The starting design is a 79-residue minibinder that lies along an exposed strand of its target, immunity protein 50 of a Streptomyces polymorphic toxin system. All structures and binding outcomes here are computed, not measured.

Target sequence: MRADSWVQLLTEPALIASLYDSPPELSACALFYVHLDERADSVTLGFDTSHLPSDPCPEWQEKPFNAFEFHLQFESVSELRVAGWAAPAQKNILMSAREAGGVKFSASAPGSLLEFAADRVRVARTRTYLASSTP

Starting design: QPLPEVDLDAVWNKGSRPDQSRFYLMILGRPLEEVLEEIEELLEEVEELHEVEEVEVLIEGIDEEGRVLDAFVEVVVPR

Here is the predicted structure of the unmutated complex.
Amino acid sequence: MRADSWVQLLTEPALIASLYDSPPELSACALFYVHLDERADSVTLGFDTSHLPSDPCPEWQEKPFNAFEFHLQFESVSELRVAGWAAPAQKNILMSAREAGGVKFSASAPGSLLEFAADRVRVARTRTYLASSTP
Amino acid sequence: QPLPEVDLDAVWNKGSRPDQSRFYLMILGRPLEEVLEEIEELLEEVEELHEVEEVEVLIEGIDEEGRVLDAFVEVVVPR
């Protein structure tokens, strides 16, 4: 697991690093959202976590929250493989710098694989909210 | 009924159709209401920027807590 290294791979690491003393590992987040855009050669991944920002922005402090959602958008995607996609949303995630530049990403669980390479990765959006269980 | 297996690698790496582009959305383990809102948001955004030719929506199972096990959306637009 390389919790701190994924933030340093972002095009603008401060967008996450300024919110946390120690950001969560991606493997500890729920990867609940995958958007593949063939026209843009982009992949956007939505993560959800109960590991809340320790330094939230003032706007978020106006309302209570127990969950933090962030999206990572990967640009110039290549070598995309998807083999099965199902629960659980928590995956074993590896993301690292490629020797040729850019990043390599994989998310796996039994019967599930999503992997690709990309030139860049950025935070696309973030939000805080109150998550509830549905009976 | 489980969703059909989808081999997106073959579609993406081969450029499924030279005159079309595709968008895919997959969502796991979220309440049905939230899944439907995400799908609607995607479709609204795509329709504002593109002429939509085809949409497929597949939703697998809803558990006792009202969460969708798996949702899959494919949107096809002209290139």

The binder's second strand pairs with the target through backbone hydrogen bonds, from binder R22, Y24, M26 and L28 to target E38, L36, V34 and F32, respectively. The binder's helix and loops add contacts around this pairing. Each step makes substitutions in the working design, the best binder so far. Target residues are always identified as such; all others belong to the binder.

## Step 1: position 25

L25, in the pairing strand, rests against target Y33 and H35. Would L25->Y be expected to raise or lower binding?

Lower it, most likely by a lot. Tyrosine keeps both neighbours and hydrogen-bonds to target H35, but helix residue L42 loses contact with that histidine. The ring may crowd the space between strand, helix and target.

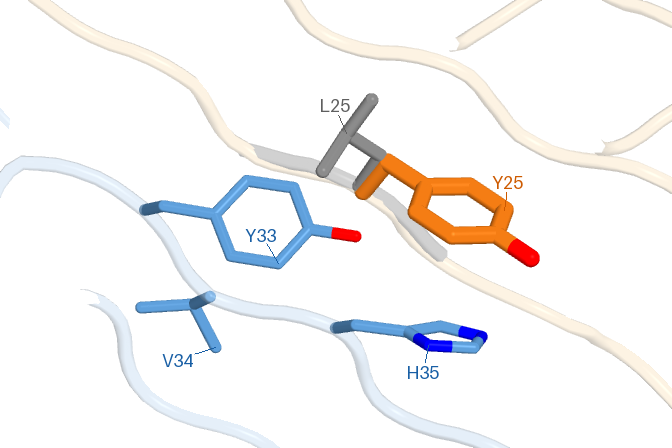
L25->Y beside target Y33, V34 and H35, with the old side chain gray, the new one orange and target residues blue. The close-ups each come from a single predicted structure, whose polar contacts are dashed; only those that persist from model to model count as bonds in the text.

## Step 2: position 7

Loop residue D7 has no steady target contact. Does D7->N make a better or a worse predicted binder?

Neither; it stays comparable. Asparagine also finds no partner, so the charge here probably matters little. A hydrogen bond from N13 to the backbone of target L80 disappears without evident cost.

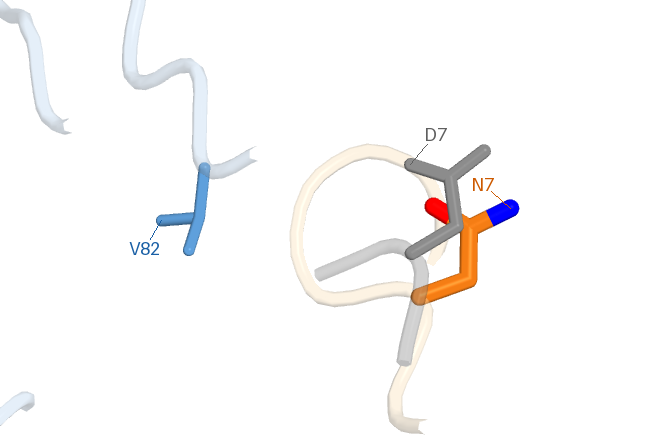
D7->N near target V82.

## Step 3: position 30

R30 ends the pairing strand, touching target F32, forming a salt bridge with target D48 and hydrogen-bonding to target Y129, close to the like charge of target R127. What is the expected affinity change for R30->W?

A decrease. Tryptophan lies against target F32 and Y33 and makes none of the polar contacts. A bulky, largely nonpolar ring probably suits this charged patch poorly.

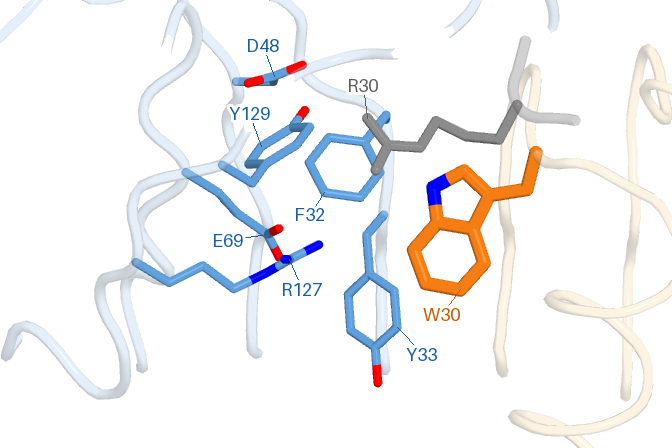
R30->W among target F32, Y33, D48, E69, R127 and Y129.

## Step 4: position 12

Loop residue W12 nestles among target L36, D37, E38, D41, V77 and L80. Is W12->Q predicted to be affinity-enhancing, affinity-reducing or affinity-neutral?

Affinity-neutral, although glutamine only grazes target L80, R81 and V82. New contacts from S21 and F23 to target R39 might compensate, but the contacts do not clearly explain this tolerance.

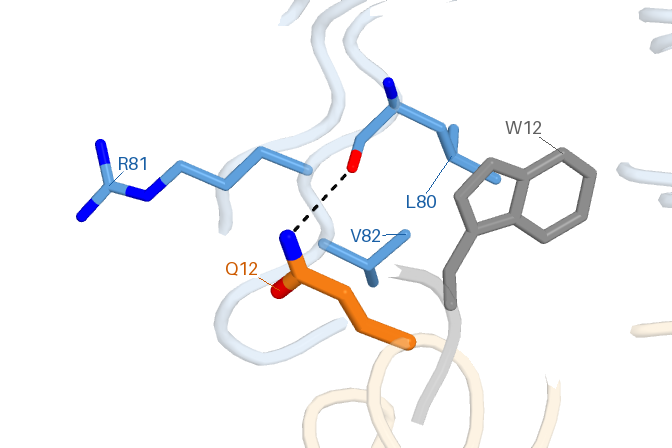
W12->Q near target L80, R81 and V82, with the old binder laid onto the new pose.

## Step 5: position 25

L25 still sits against target Y33 and H35. Does L25->W tighten or loosen the modelled complex?

It loosens it. Tryptophan touches both residues and hydrogen-bonds to target Y33, but L42 again loses target H35. Both aromatic replacements add a hydrogen bond yet fare worse, suggesting that fit matters more here.

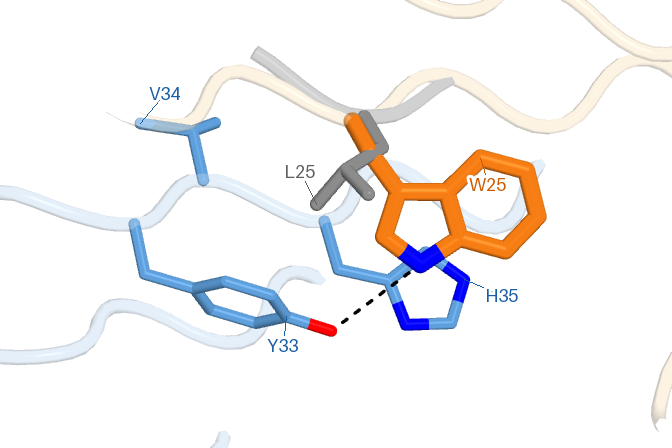
L25->W beside target Y33, V34 and H35.

## Step 6: position 79

The binder's terminal R79 brushes target E38 and R39. Is predicted binding diminished by R79->Q?

No, it is about the same. Glutamine skims target R39, which loses a hydrogen bond to the P78 backbone and gains contact with F23. The terminal side chain seems to contribute little.

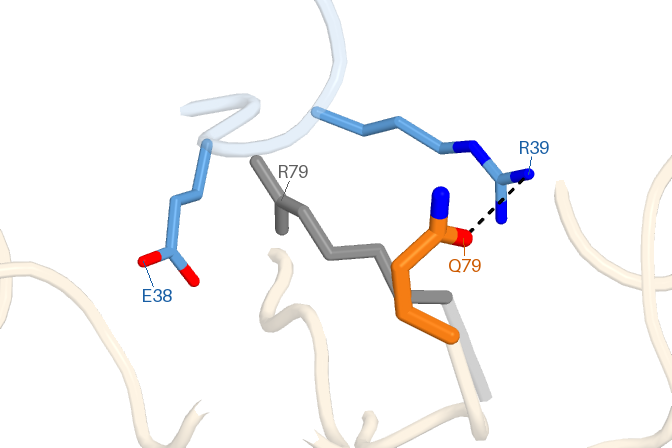
R79->Q near target E38 and R39.

## Step 7: positions 23 and 24

In the pairing strand, F23 touches target D37, while Y24 lies against target L36 and bonds to its backbone. Would F23->Y/Y24->L be expected to raise or lower binding?

Neither; it would likely leave binding unchanged. Both replacements keep those contacts, and the preserved pairing may explain why losses elsewhere, such as M26 against target L36, are tolerated.

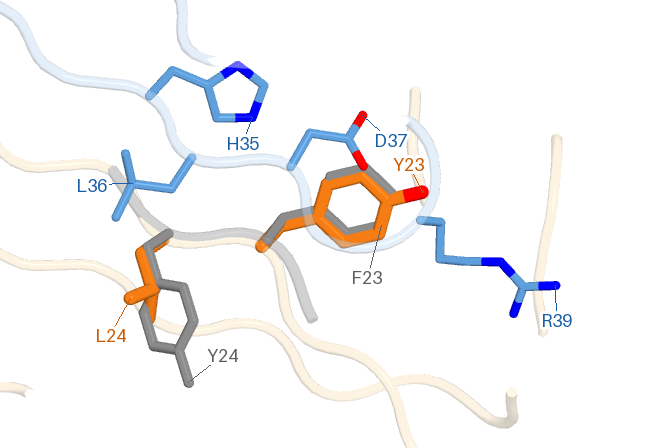
F23->Y/Y24->L beside target H35, L36, D37 and R39.

## Step 8: position 23

F23 has target D37 as its only steady partner. Does F23->I give a better or a worse predicted binder?

A better binder, which becomes the working design. Isoleucine touches target H35 as well as target D37. Side chains that branch next to the backbone favor strands, which may help here alongside the altered packing.

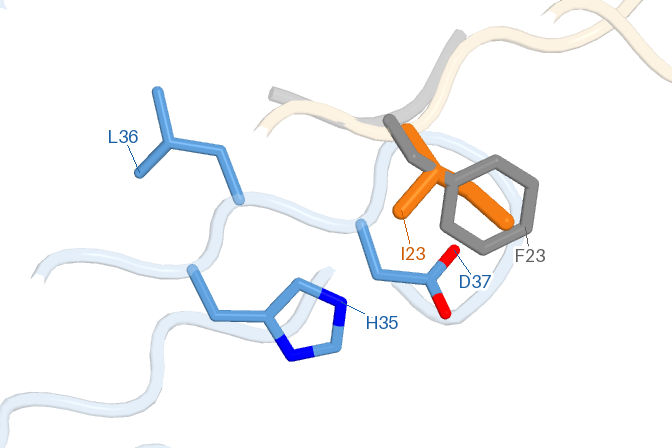
F23->I beside target H35, L36 and D37.

## Step 9: position 79

In the new working design, R79 forms a salt bridge with target E38. What affinity change is expected for R79->Y?

None to speak of. Tyrosine gives up the bridge and scarcely reaches target R39. A salt bridge at a chain end, where motion is usually easy, is probably worth little.

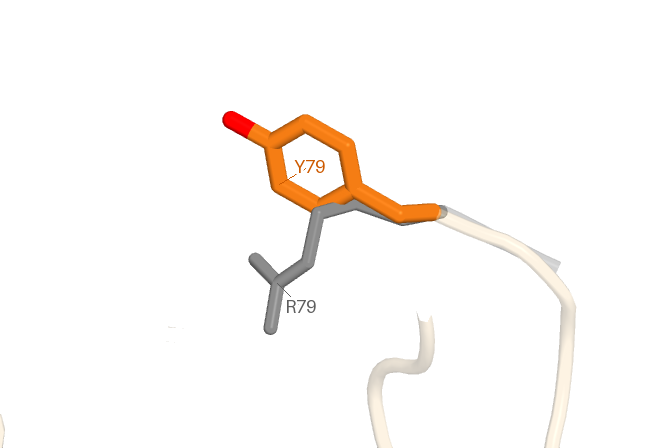
R79->Y, with the old binder laid onto the new pose and no target residue close enough to draw.

## Step 10: positions 22 and 24

R22 and Y24 pair with the backbone of target E38 and L36, and Y24 also leans on that leucine. Is R22->P/Y24->E predicted to enhance affinity, reduce it or be neutral?

It is strongly affinity-reducing in the prediction. No reliable bound arrangement emerges, so new contacts cannot be described. Proline lacks the backbone hydrogen used in strand pairing, and glutamate would put a charge beside a nonpolar side chain. Either or both could be responsible.

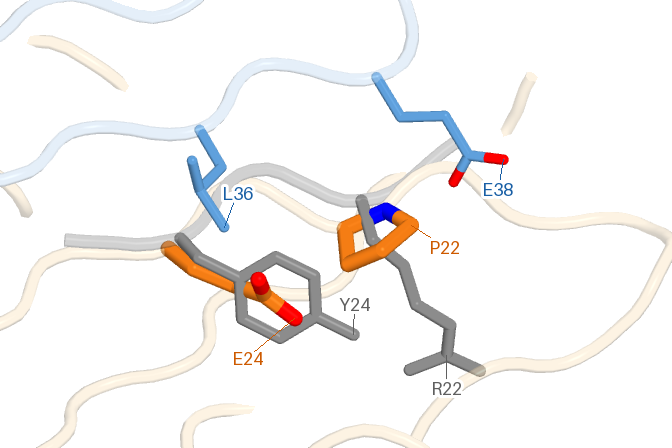
R22->P/Y24->E with target L36 and E38.

## Step 11: position 70

D70, in the fourth strand, makes glancing contact with target W85 and A86. Does D70->L tighten or loosen the modelled complex?

It tightens it, and L70 joins I23 in the working design. Leucine itself only grazes target W85, but V6 gains a backbone hydrogen bond with that residue, and L3 settles against target A87. Removing a charge beside this nonpolar target loop may let the binder's N-terminal segment draw closer.

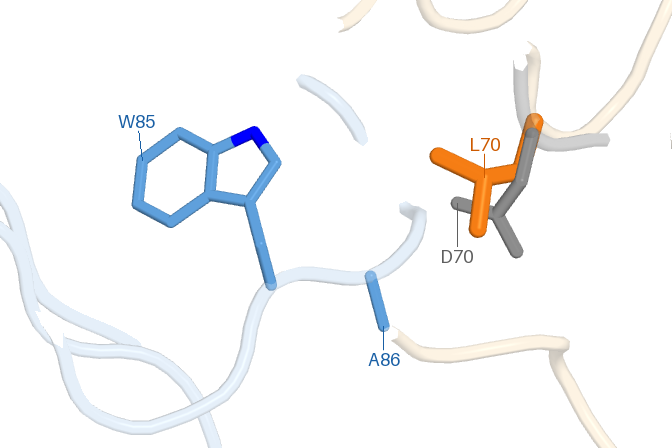
D70->L near target W85 and A86.

## Step 12: positions 23 and 41

I23 now contacts only target D37, and helix residue E41 has no steady target partner. Is predicted binding diminished by I23->Y/E41->Q?

No, it holds level. Tyrosine keeps the contact with target D37, and glutamine stays unengaged. The pair is not carried forward, but it cautions against concluding that position 23 must be branched or cannot hold a ring.

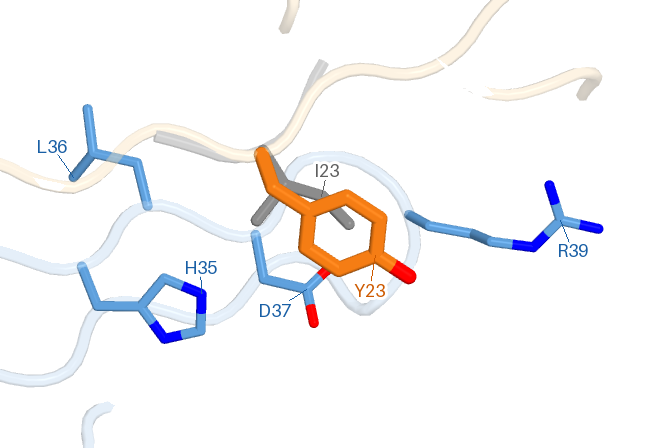
I23->Y beside target H35, L36, D37 and R39.

## Step 13: position 30

R30 now forms salt bridges with target D48 and E69, while still meeting target F32 and Y129 near target R127. Would R30->E be expected to raise or lower binding?

Neither, most likely. Glutamate stays against target F32 but loses the bridges and the hydrogen bond, and sits near the like charge of target D48. This patch of mixed charge seems to accept a flexible side chain of either sign, so lost polar contacts alone probably do not explain tryptophan's result.

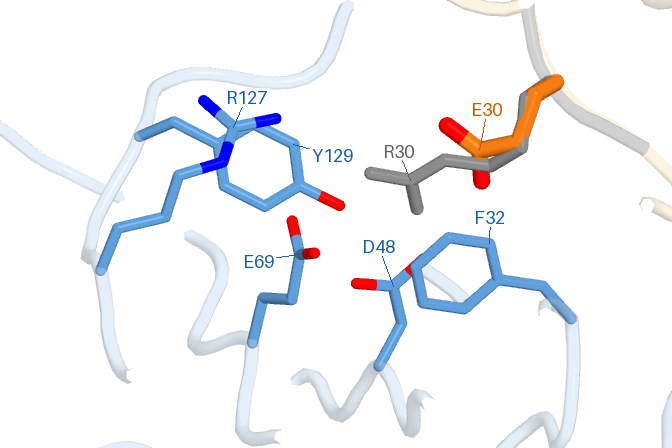
R30->E among target F32, D48, E69, R127 and Y129.

## Step 14: position 3

L3, in the N-terminal loop, rests on target A87. Is the L3->K variant a better or a worse predicted binder?

Neither; the two are comparable. Lysine makes no lasting target contact, which suggests that this peripheral nonpolar contact is dispensable.

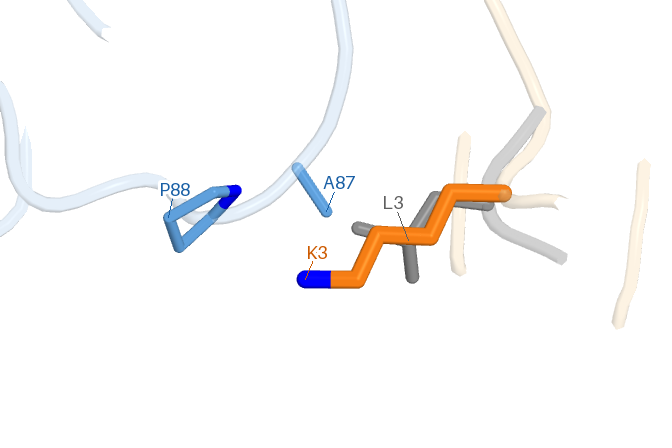
L3->K near target A87 and P88.

## Step 15: position 28

L28 pairs with the backbone of target F32, and its side chain meets target A86, A87 and A89. What is the expected affinity change for L28->V?

Essentially none. The shorter valine no longer reaches target A86, but keeps the backbone bond and the other alanines, which appears to be enough.

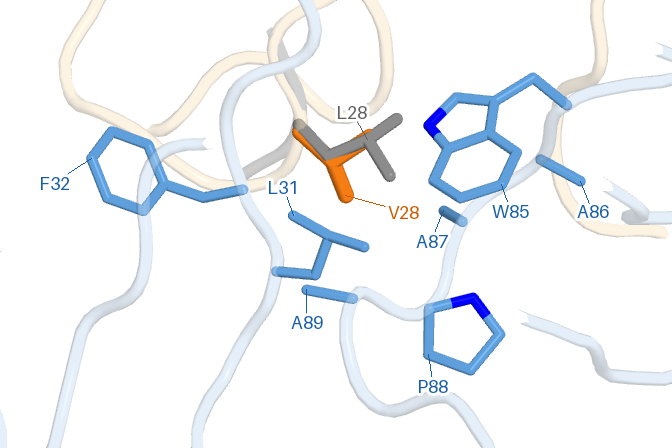
L28->V beside target L31, F32 and the W85 to A89 loop.

## Step 16: positions 28 and 50

L28 still meets target F32 and the alanine-rich loop, while loop residue H50 touches and hydrogen-bonds to target R39. Does the prediction class L28->V/H50->D as affinity-enhancing, affinity-reducing or affinity-neutral?

Affinity-neutral. Valine behaves as before, and aspartate forms a salt bridge with target R39. Since valine alone is also neutral, the bridge probably just replaces what histidine supplies.

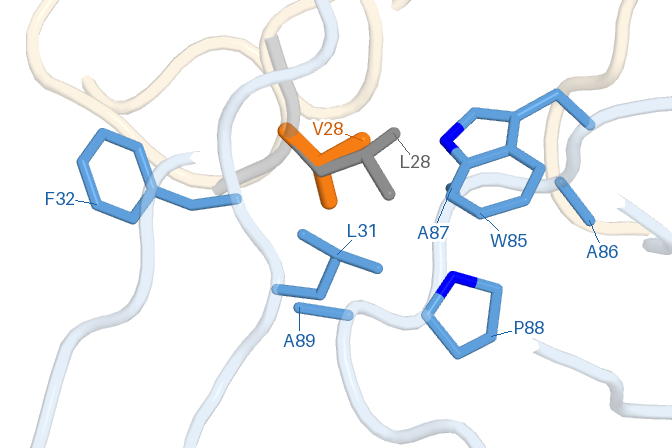
L28->V with target L31, F32 and the W85 to A89 loop.

## Step 17: positions 5 and 23

Loop residue E5 lies against target A86, and I23 against target D37. Does E5->G/I23->V tighten or loosen the modelled complex?

It tightens it, and both substitutions enter the working design. Valine contacts target H35, D37 and R39. Glycine only brushes target W85 and A86, but P4 gains a backbone hydrogen bond with target A87, and V6 rests against target W85. Glycine's flexibility, valine's fit or both may be responsible. L42 loses target H35 here too, so that loss alone is unlikely to explain the results at position 25.

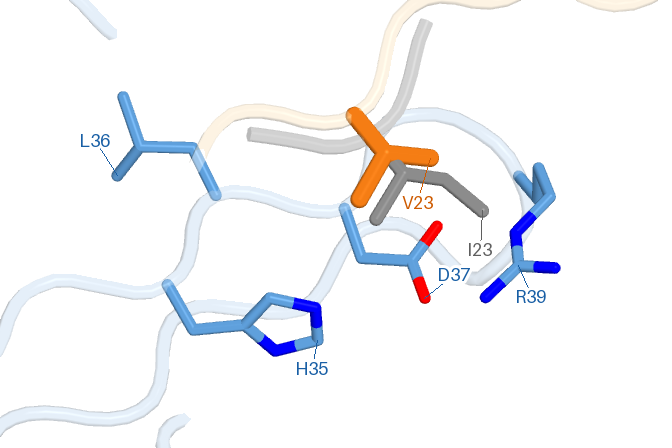
I23->V beside target H35, L36, D37 and R39.

## Step 18: position 34

Helix residue E34 forms a salt bridge with target R127 but lies near the like charge of target E69. Is predicted binding diminished by E34->Q?

No, it is much the same. Glutamine hardly reaches target R127. Removing the charge takes away an attraction and a repulsion together, and these may roughly cancel.

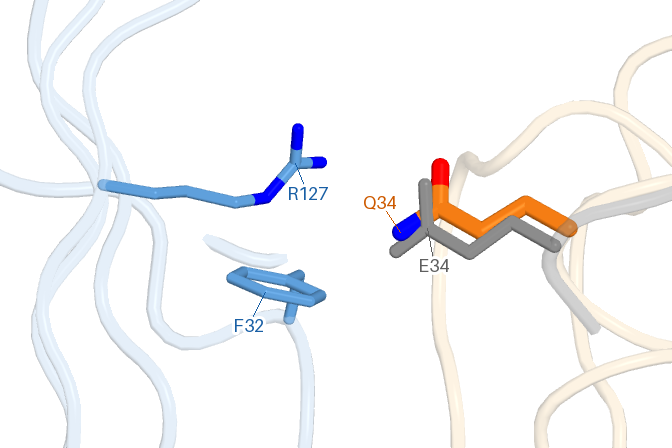
E34->Q near target F32 and R127.

## Step 19: positions 23 and 27

In the pairing strand, V23 touches target H35, D37 and R39, and I27 touches target Y33. Would V23->Q/I27->F be expected to raise or lower binding?

Lower it, and most likely sharply. Glutamine hydrogen-bonds to target H35 and keeps target D37, while phenylalanine stays on target Y33. Farther away, P4 and V6 lose their backbone bonds to target A87 and W85. The larger side chains may shift how the binder sits, but neither can be blamed alone.

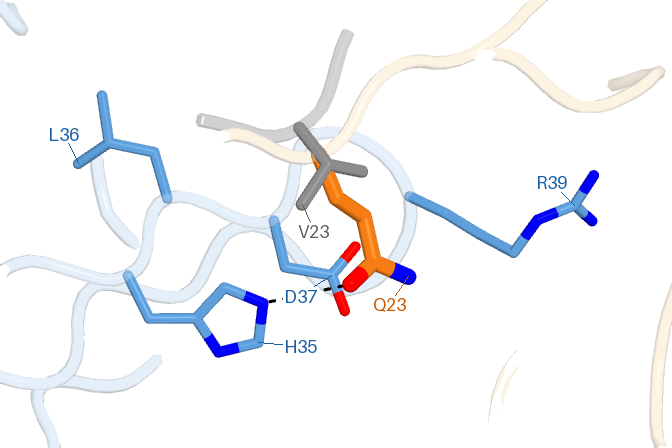
V23->Q beside target H35, L36, D37 and R39.

## The resulting design

The best design comes from step 17. It differs from the start by E5->G/F23->V/D70->L and is predicted to bind far better.

Final design: QPLPGVDLDAVWNKGSRPDQSRVYLMILGRPLEEVLEEIEELLEEVEELHEVEEVEVLIEGIDEEGRVLLAFVEVVVPR

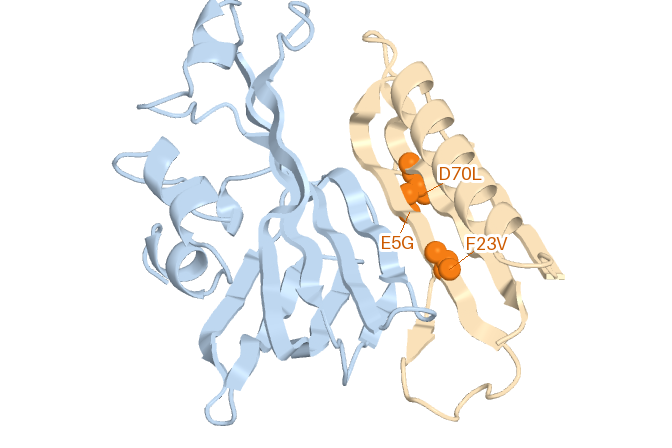
The whole final complex, with the target pale blue, the binder pale orange and side chains that differ from the start as orange spheres.

## What this target wants from a binder

The predictions favor an intact strand pairing between binder positions 22, 24, 26 and 28 and target E38, L36, V34 and F32. They also favor a second line of backbone bonds, running in the final design from P4, V6, L8, A10 and W12 to target A87, W85, G84, V82 and L80. Leucine in place of aspartate at 70 appears to help this segment settle, and glycine at 5 may too, though it appears only together with valine at 23.

Over target Y33, H35 and D37, the favored side chains are compact and nonpolar: valine or isoleucine at 23, leucine at 25 and the original isoleucine at 27. Tyrosine at 23 is tolerated in the pairs tried. Leucine or valine at 28 suits the target's alanine-rich loop, and position 30 accepts either arginine or glutamate. The substitutions tried at 3, 7, 12, 34 and 79 make little predicted difference.

The predictions disfavor tyrosine or tryptophan at 25, tryptophan at 30, proline at 22 combined with glutamate at 24, and glutamine at 23 combined with phenylalanine at 27. Overall, they favor side chains that fit around the backbone pairing over those that merely add a hydrogen bond or salt bridge.